# Mutational analysis of a minibinder against an Erysipelotrichaceae sporulation protein

The target is a sporulation protein from Erysipelotrichaceae, of which the sequence below may represent one domain. Its binding site combines a helical surface with neighbouring loops, and the binder is a helical protein of 85 residues.

Target sequence: MIKVFLCVSDFDVIKNMMDYENDNSKIKIVGISTTVMEHLKGLEELDVDVFVLQYTLDKKKSNDLLEYVLLNKREWRVLPLFQELDSEVIHLLLQYGLQNFLVKPFSFPQLLAAIENEQLQQQTLAAATTVESMASEIMLSLGLPAHLDGFGYIQTSAVYVAKNMDVMHLHMKNVYQQTAKAHHSTAARVEKCIRTAIAFAYRNQPEKICINNCKPTNTQIISYISEKLKLFGNS

Starting binder sequence: MSEEEAAAELEEMATTVANYARVVRSLIREMKKLGDSEEDSEVYRFLLALLRRNVRLLFKATLEFSFFIDEVEEMEEERRRRGGG

Co-folded model of the target and the binder:
Amino acid sequence: MIKVFLCVSDFDVIKNMMDYENDNSKIKIVGISTTVMEHLKGLEELDVDVFVLQYTLDKKKSNDLLEYVLLNKREWRVLPLFQELDSEVIHLLLQYGLQNFLVKPFSFPQLLAAIENEQLQQQTLAAATTVESMASEIMLSLGLPAHLDGFGYIQTSAVYVAKNMDVMHLHMKNVYQQTAKAHHSTAARVEKCIRTAIAFAYRNQPEKICINNCKPTNTQIISYISEKLKLFGNS
Amino acid sequence: MSEEEAAAELEEMATTVANYARVVRSLIREMKKLGDSEEDSEVYRFLLALLRRNVRLLFKATLEFSFFIDEVEEMEEERRRRGGG
């Protein structure tokens, strides 16, 4: 559950957020202000995950509030909603290292994605391609452990297979060699680390990963993920 | 899902894609304003990072749109079969 404070004047945003909160347990609105802060009493004690700040035409007032929150509420993630991008806004974003923002016009799905997305974003995924991100999502849904080397090896292997092979003619020796090259490792270590990751997932949450009520092989998991990735590419 | 609901979702997804593309263009316009100074070089690197992030968001939105079109096609196939055609 993400605790959201809305400092926004757009009533459609407020309505859509309230409707979403009523239909879902993912977001809780902990406060609303339709004007740029006239009362700080009580706000400083709120448990806020995301502070959504819609910029007004008076950018100085909005800049002052943005800076106040960033300096005094460091645990709060701030999501500014700009009227437009200009050099003043860009320099402010640079000064505080803010990369998560929206510019009007934006849709409600974009607002939700920006609120929900910053938990993992910290720019750790800036180098990842969309295909690698899709593979990671599939792998996490199977209970594969992100902290083990086998996670990265499965991801690289499945992407390679999706791009270069038919699953009916899968050549695992080549897959391990290519994955090892990409990770500055060995084919033997790749194979072993993949088996270890699968065994970990199967021990902890077998219902998420099993195939025919059995622990899947390296080939079975890589084939499964690669076929899912091909469906994304062909759709 | 009804045909009216599918059409509304298609429009919202198209709007989302267009909005991300507009932000990408705005970032490029800001990059073009930069000169050769050291300060502008730092701003340029930051804008490039923002551009990378927003191009990825655009790609993801487009992909989701494509997948939803597949769902709409599947619903049309089912309606044709049940409606005798």
């Amino acid at each position: 559950m993400i605790k959201v404070f809305l400092c926004v004047s757009d009533f459609d945003v407020i309505k859509n957020m309230m409707d979403y909160e009523n239909d879902n347990s993912k977001i809780k609105i902990v406060g609303i202000s339709t004007t740029v802060m006239e009362h700080l009493k009580g706000l400083e004690e709120l448990d806020v995950d995301v502070f959504v700040l819609q910029y007004t035409l008076d950018k100085k007032k909005s800049n002052d509030l943005l800076e106040y929150v960033l300096l005094n509420k460091r645990e709060w993630r701030v999501l500014p909603l700009f009227q437009e991008l200009d050099s003043e806004v860009i320099h402010l974003l640079l000064q505080y290292g803010l990369q998560n923002f929206l510019v009007k016009p934006f849709s409600f799905p974009q607002l939700l994605a920006a609120i929900e997305n910053e938990q993992l974003q910290q720019q750790t995924l800036a180098a990842a391609t969309t295909v690698e991100s899709m593979a990671s999502e599939i792998m996490l849904s199977l209970g594969l452990p992100a902290h083990l080397d086998g996670f990265g090896y499965i991801q690289t292997s499945a992407v390679y297979v999706a791009k270069n092979m038919d699953v009916m003619h899968l050549h695992m020796k080549n897959v391990y060699q290519q994955t090892a090259k990409a990770h500055h490792s060995t084919a033997a270590r790749v194979e072993k680390c993949i088996r270890t990751a699968i065994a970990f997932a199967y021990r902890n949450q077998p219902e998420k990963i099993c195939i025919n009520n059995c622990k899947p092989t390296n080939t079975q998991i890589i084939s499964y993920i690669s076929e899912k990735l091909k469906l994304f590419g062909n759709s | 899902m009804s045909e009216e609901e599918a059409a509304a979702e298609l429009e919202e997804m198209a709007t989302t894609v267009a909005n991300y593309a507009r932000v990408v263009r705005s970032l490029i316009r800001e990059m073009k304003k930069l000169g050769d100074s050291e300060e502008d070089s730092e701003v340029y690197r930051f804008l490039l990072a923002l551009l990378r992030r927003n191009v990825r968001l655009l790609f993801k939105a487009t992909l989701e749109f494509s997948f939803f079109i597949d769902e709409v096609e599947e619903m049309e196939e089912e309606r044709r079969r049940r409606g005798g055609g």

In the starting design, binder helix 1 runs from target Pro109 and Gln110, past Pro105 and Val103, to Leu85, Asp86 and Ser87. Helix 2 lies against target Ile90, His91, Leu93 and Leu94 and the loop from Gln99 to Phe101.

All structures and changes in binding described here are predictions, not measurements. Each variant is built from and compared with the incumbent, the best design up to that point.

## 1. E3R and F46H

With E3R and F46H, predicted binding is much weaker. Binder Glu3, in helix 1, has no stable contact with the target, whereas Phe46, in helix 2, rests against target Leu93 and Leu94. The variant cannot be placed reliably, so its contacts are unknown. A smaller, polar histidine plausibly suits the leucines poorly, although the charge reversal at position 3 may also contribute.

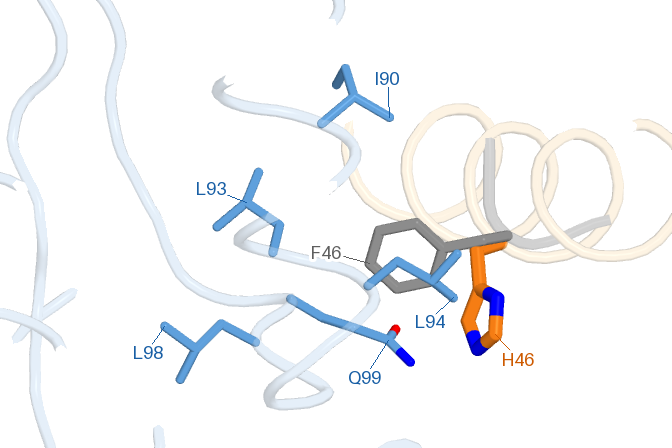
F46H is superposed on the incumbent's pose, with the old side chain in gray, the new one in orange and target Ile90, Leu93, Leu94, Leu98 and Gln99 in blue. In every panel, a dashed line is a polar contact in that particular model; some don't hold up in repeat predictions, and the text doesn't count them.

## 2. T16Y and D70N

The combination of T16Y and D70N is predicted to be strongly deleterious. In helix 1, binder Thr16 hydrogen-bonds to target Ser107 and contacts Gln110, while binder Asp70, in helix 2, has no consistent partner. No dependable binding geometry emerges for the variant. Tyrosine retains a hydroxyl but carries it beyond a bulky ring, probably too far out to reproduce the threonine's bond.

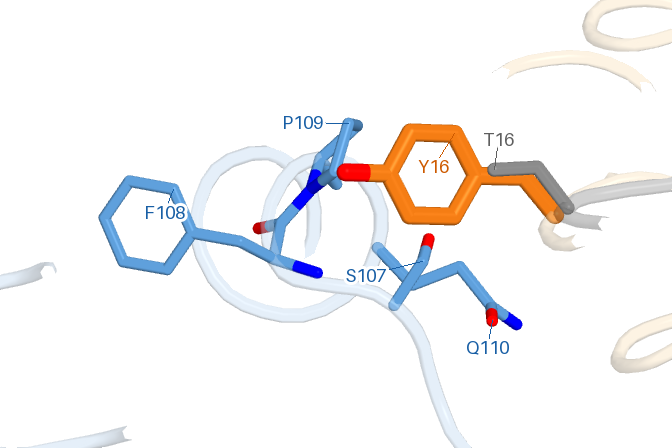
T16Y is overlaid on the incumbent's pose beside target Ser107, Phe108, Pro109 and Gln110.

## 3. R22L and F67I

R22L and F67I together decrease predicted affinity. At binder position 22, in helix 1, leucine lies against target Pro105 as arginine does. Neither phenylalanine nor isoleucine at position 67, in helix 2, engages the target consistently. The binder shifts, but these contacts do not explain the loss.

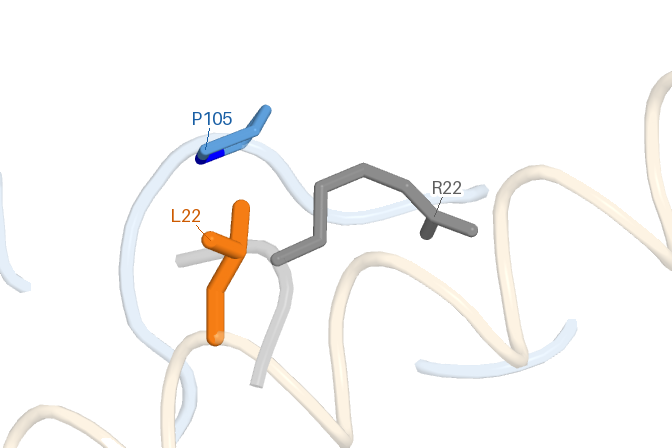
R22L is shown next to target Pro105.

## 4. T16Q and L50W

For T16Q with L50W, the predicted effect is strongly negative. In the incumbent, Thr16 bonds to target Ser107, and binder Leu50, in helix 2, fits against target Gln99 and Phe101. The variant's placement is too uncertain to assign contacts. Both replacements are larger than the originals, so crowding at either position is a reasonable inference.

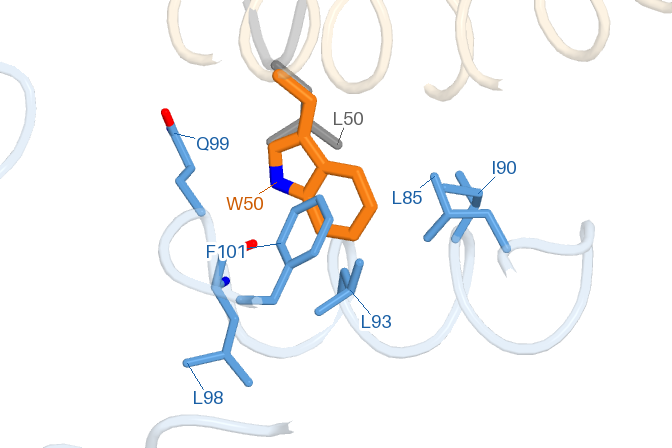
L50W is superposed on the incumbent's pose among target Leu85, Ile90, Leu93, Leu98, Gln99 and Phe101.

## 5. F67M and E71R

With F67M and E71R, predicted affinity increases. Neither original residue holds a stable target contact, but the binder repositions and this part of helix 2 joins the interface. Binder Met67 meets target Ile138, Ser141, Leu142 and Tyr224, and binder Arg71 hydrogen-bonds to the backbone of target Glu207. Binder Leu63 also gains contact with target Glu137.

Flexible methionine may adapt well to this largely nonpolar patch, while arginine offers a hydrogen-bond donor with long reach. Their separate contributions are unresolved. Both mutations are carried forward, and this variant replaces the starting design as the incumbent.

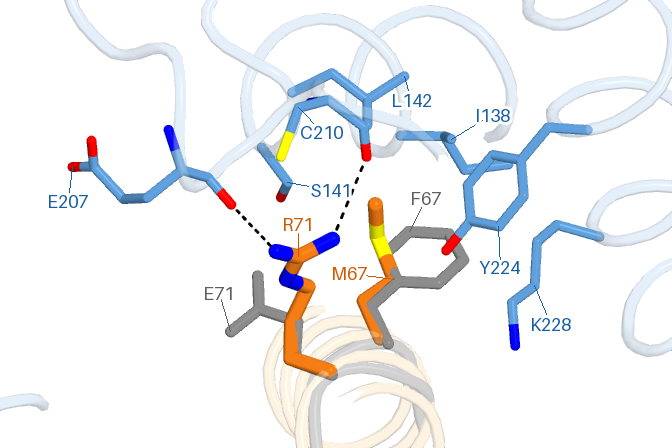
F67M and E71R are shown with target Ile138, Ser141, Leu142, Glu207 and Tyr224, with the previous binder aligned to the new pose.

## 6. E30Q and L63K

The pairing of E30Q and L63K is predicted to be neutral. In helix 1, binder Gln30 preserves the glutamate's contacts with target Asp86 and Ile90 and its bond to the Ser87 backbone, but not the bond to the serine side chain. Binder Leu63 contacts target Glu137, Ile138 and Phe232, whereas Lys63 finds no lasting partner.

As the binder moves, its Glu42 and Phe59 leave target Leu94 and Phe232, while its Glu38 and Glu39 form salt bridges with target Lys192 and Arg203, respectively. These gains and losses may cancel. Variant 5 remains the incumbent.

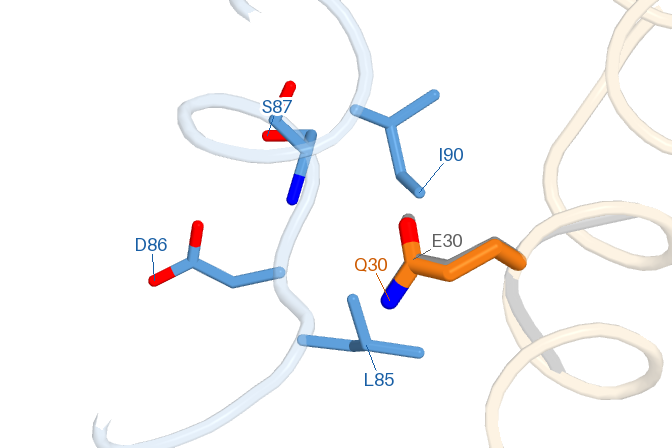
E30Q appears beside target Leu85, Asp86, Ser87 and Ile90, with the previous binder aligned to the new pose.

## 7. S26A and F46Y

S26A and F46Y produce a large decrease in predicted affinity. Binder position 26, in helix 1, touches target Leu85 as either serine or alanine. Binder Tyr46 keeps the ring's contacts with target Leu93 and Leu94 and adds hydrogen bonds to the backbone of Leu93 and Leu98. The contacts alone do not account for the decrease. One possibility is that accommodating the hydroxyl and stripping it of water costs more than its bonds return.

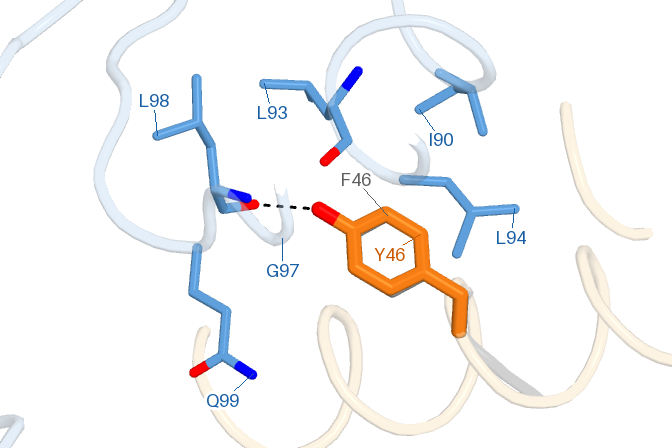
F46Y is shown among target Ile90, Leu93, Leu94, Gly97, Leu98 and Gln99.

## 8. F46I and S66Q

When F46I is combined with S66Q, predicted binding is much weaker. In the incumbent, Phe46 covers target Leu93 and Leu94, and binder Ser66, further along helix 2, hydrogen-bonds to target Lys228. The variant has no reliably modelled arrangement on the target. Isoleucine is hydrophobic, but its short, branched shape may be a poor substitute for a flat ring. Disruption of the serine's bond could also matter.

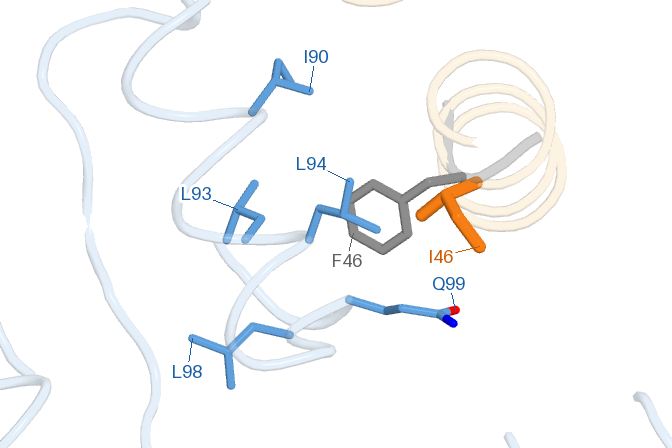
F46I is overlaid on the incumbent's pose near target Ile90, Leu93, Leu94, Leu98 and Gln99.

## 9. L27I and M67A

L27I with M67A is predicted to be deleterious. In helix 1, binder Leu27 sits against target Leu85, which Ile27 only grazes. Binder Ala67 loses the methionine's contacts with target Ile138, Ser141, Leu142 and Tyr224. The binder also shifts, exchanging other contacts and gaining salt bridges to target Lys192 and Arg203. Reduced nonpolar packing at one or both mutated positions probably outweighs those gains.

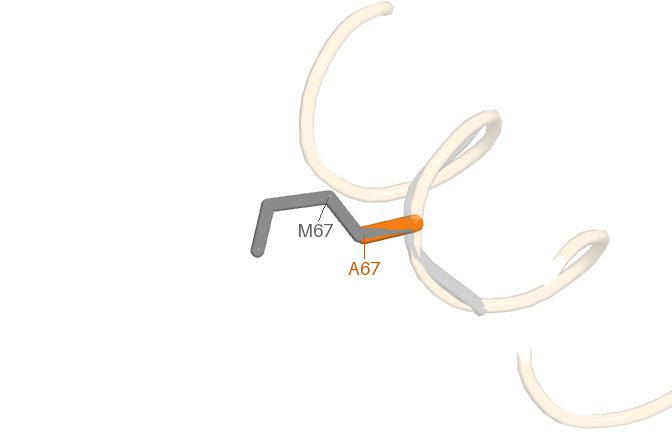
M67A is shown with the previous binder aligned to the new pose and no target residue near enough to draw.

## 10. A49I and K60V

A49I and K60V together have a positive predicted effect. In helix 2, binder Ala49 has no stable partner, whereas the larger Ile49 reaches target Gln99. Binder Lys60 only brushes target Asn117 and Glu137, while Val60 settles against target Glu227.

The binder adjusts so that its Arg53 meets target Leu231 and its Arg56 lies against target Lys230, despite the like charges. Binder Phe59 and Leu63 leave target Phe232 and Glu137. Better packing along the middle of helix 2 may underlie the gain. Both mutations pass into the new incumbent.

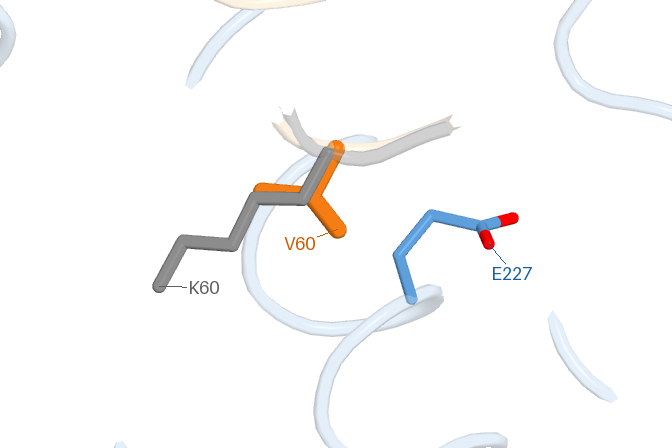
K60V appears next to target Glu227, with the previous binder aligned to the new pose.

## 11. I49Q and R52Y

I49Q and R52Y leave predicted affinity essentially unchanged. Binder Gln49 retains only a marginal version of the isoleucine's contact with target Gln99. A turn along helix 2, Tyr52 reaches target Asn234, whereas Arg52 has no persistent contact. Either the changes offset each other or neither matters much, and neither is retained.

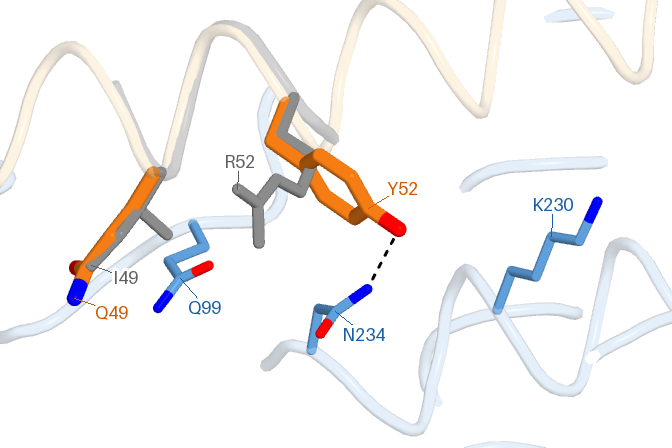
R52Y and I49Q are shown with target Gln99, Lys230 and Asn234.

## 12. F46Y and E64Q

With F46Y and E64Q, predicted binding is weaker. Binder Tyr46 again keeps the leucine contacts and bonds to the backbone of target Leu93 and Leu98. In helix 2, the backbone of binder Glu64 hydrogen-bonds to target Asn212, whereas Gln64 merely skims target Ser141. The binder moves off target Lys230 and Leu231 and gains contacts with Asn100, Met134 and Glu137. The penalty could reflect the added hydroxyl, this rearrangement or both.

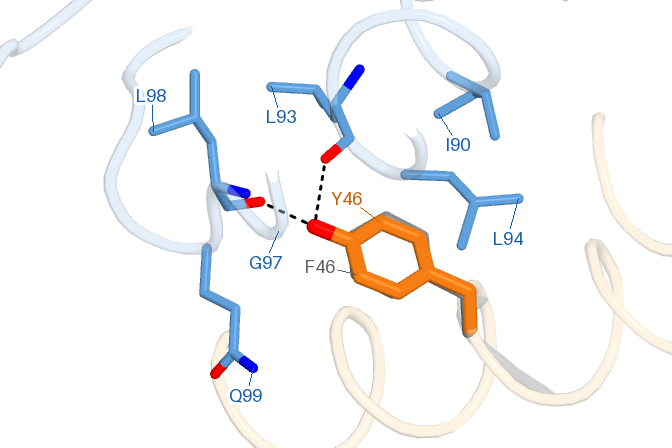
F46Y is drawn with target Ile90, Leu93, Leu94, Gly97, Leu98 and Gln99, with the previous binder aligned to the new pose.

## 13. E12K and N19F

E12K plus N19F is predicted to be highly deleterious. In helix 1, binder Glu12 rests on target Pro109, which Lys12 scarcely reaches. Binder Asn19 hydrogen-bonds to target Gln110 and the Pro105 backbone. Phenylalanine cannot make these bonds and instead lies against target Leu102, Phe106 and Gln110.

Although binder Met13 gains contact with target Asn212, binder Thr16, Tyr20 and Val23 lose their respective interactions with target Ser107, Gln110 and Val103. This suggests that the compact polar network helps seat helix 1, and that new hydrophobic contact does not replace it.

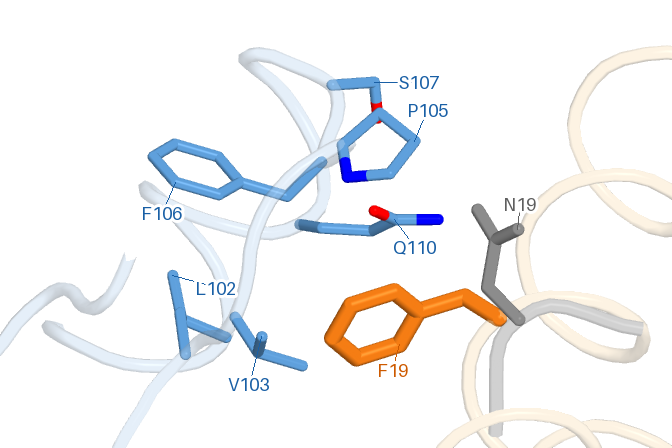
N19F is shown among target Leu102, Val103, Pro105, Phe106, Ser107 and Gln110.

## 14. S26L and N54Q

S26L with N54Q is predicted to be beneficial. Binder Leu26 contacts target Leu85, as serine does, but offers it a larger nonpolar surface. Binder position 54, in helix 2, stays at the fringe of target Phe101 with either amide. Elsewhere, binder Arg22 gains a bond to the backbone of target Val103, and binder Glu64 meets target Ile211. The leucine pairing is a plausible, though not isolated, cause. This variant becomes the incumbent.

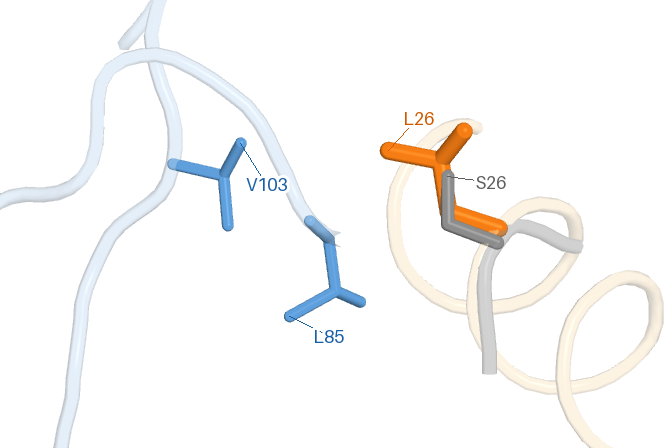
S26L is shown beside target Leu85 and Val103.

## 15. F46Y and R56D

For F46Y with R56D, the predicted effect is negative. Binder Tyr46 keeps the leucine contacts, repeats its backbone bonds and also touches target Gly97. In helix 2, binder Arg56 lies along target Lys230 and Leu231, whereas the short Asp56 loses this packing and sits near target Glu227, where repulsion is likely. Binder Arg53, Leu63 and Asp70 also lose their respective interactions with target Leu231, Ser223 and Gln220. Neither mutation is kept.

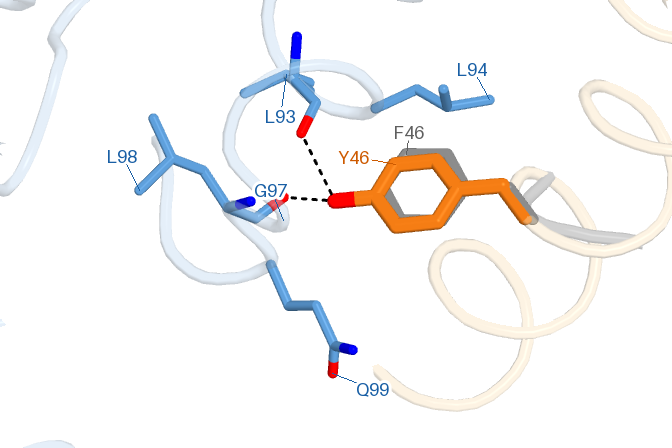
F46Y appears with target Leu93, Leu94, Gly97, Leu98 and Gln99, with the previous binder aligned to the new pose.

## Final design and interface preferences

Variant 14 is the best design overall, carrying S26L, A49I, N54Q, K60V, F67M and E71R. Its predicted binding is much stronger than that of the starting design, and its interface is modelled with confidence.

Final binder sequence: MSEEEAAAELEEMATTVANYARVVRLLIREMKKLGDSEEDSEVYRFLLILLRRQVRLLFVATLEFSMFIDRVEEMEEERRRRGGG

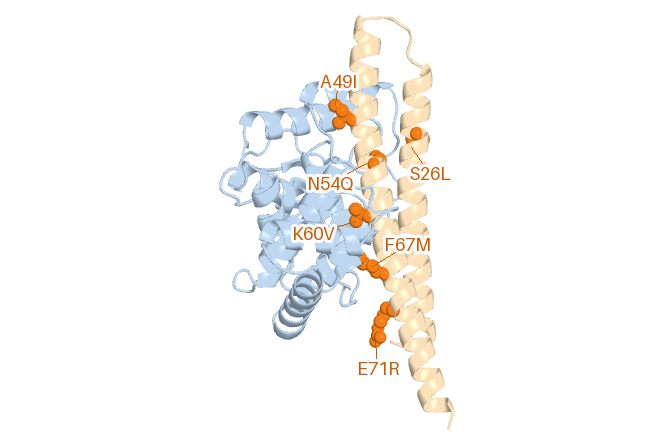
The final complex is shown with the target in pale blue, the binder in pale orange and side chains that differ from the start as orange spheres.

Because the mutations come in pairs, preferences at individual positions are inferences. On binder helix 1, the predictions favor small hydrogen-bonding residues, Thr16 and Asn19, opposite target Pro105, Ser107 and Gln110, and leucines at positions 26 and 27 against target Leu85. Binder Arg22 and Glu30 add bonds to the target backbone, and glutamine appears tolerable at position 30.

On helix 2, the most consistent preference is for phenylalanine at position 46, against target Leu93 and Leu94. Binder Ile49 and Leu50 supply aliphatic packing around target Gln99, while the long side chains of binder Arg53 and Arg56 reach target Leu231. The predictions also favor extending the interface with a flexible Met67 and a long, basic Arg71. Their target partners vary with the pose, and in the final complex are Ile211 and Gln220 for the methionine and Cys214 for the arginine.

The changes to avoid, according to the predictions, are histidine, isoleucine or tyrosine at binder position 46, bulkier residues at 16, 19 and 50, aspartate at 56 and truncation at 67. Side chains that match the local shape and polarity generally fare better in these models than those that simply add bulk or hydrogen bonds.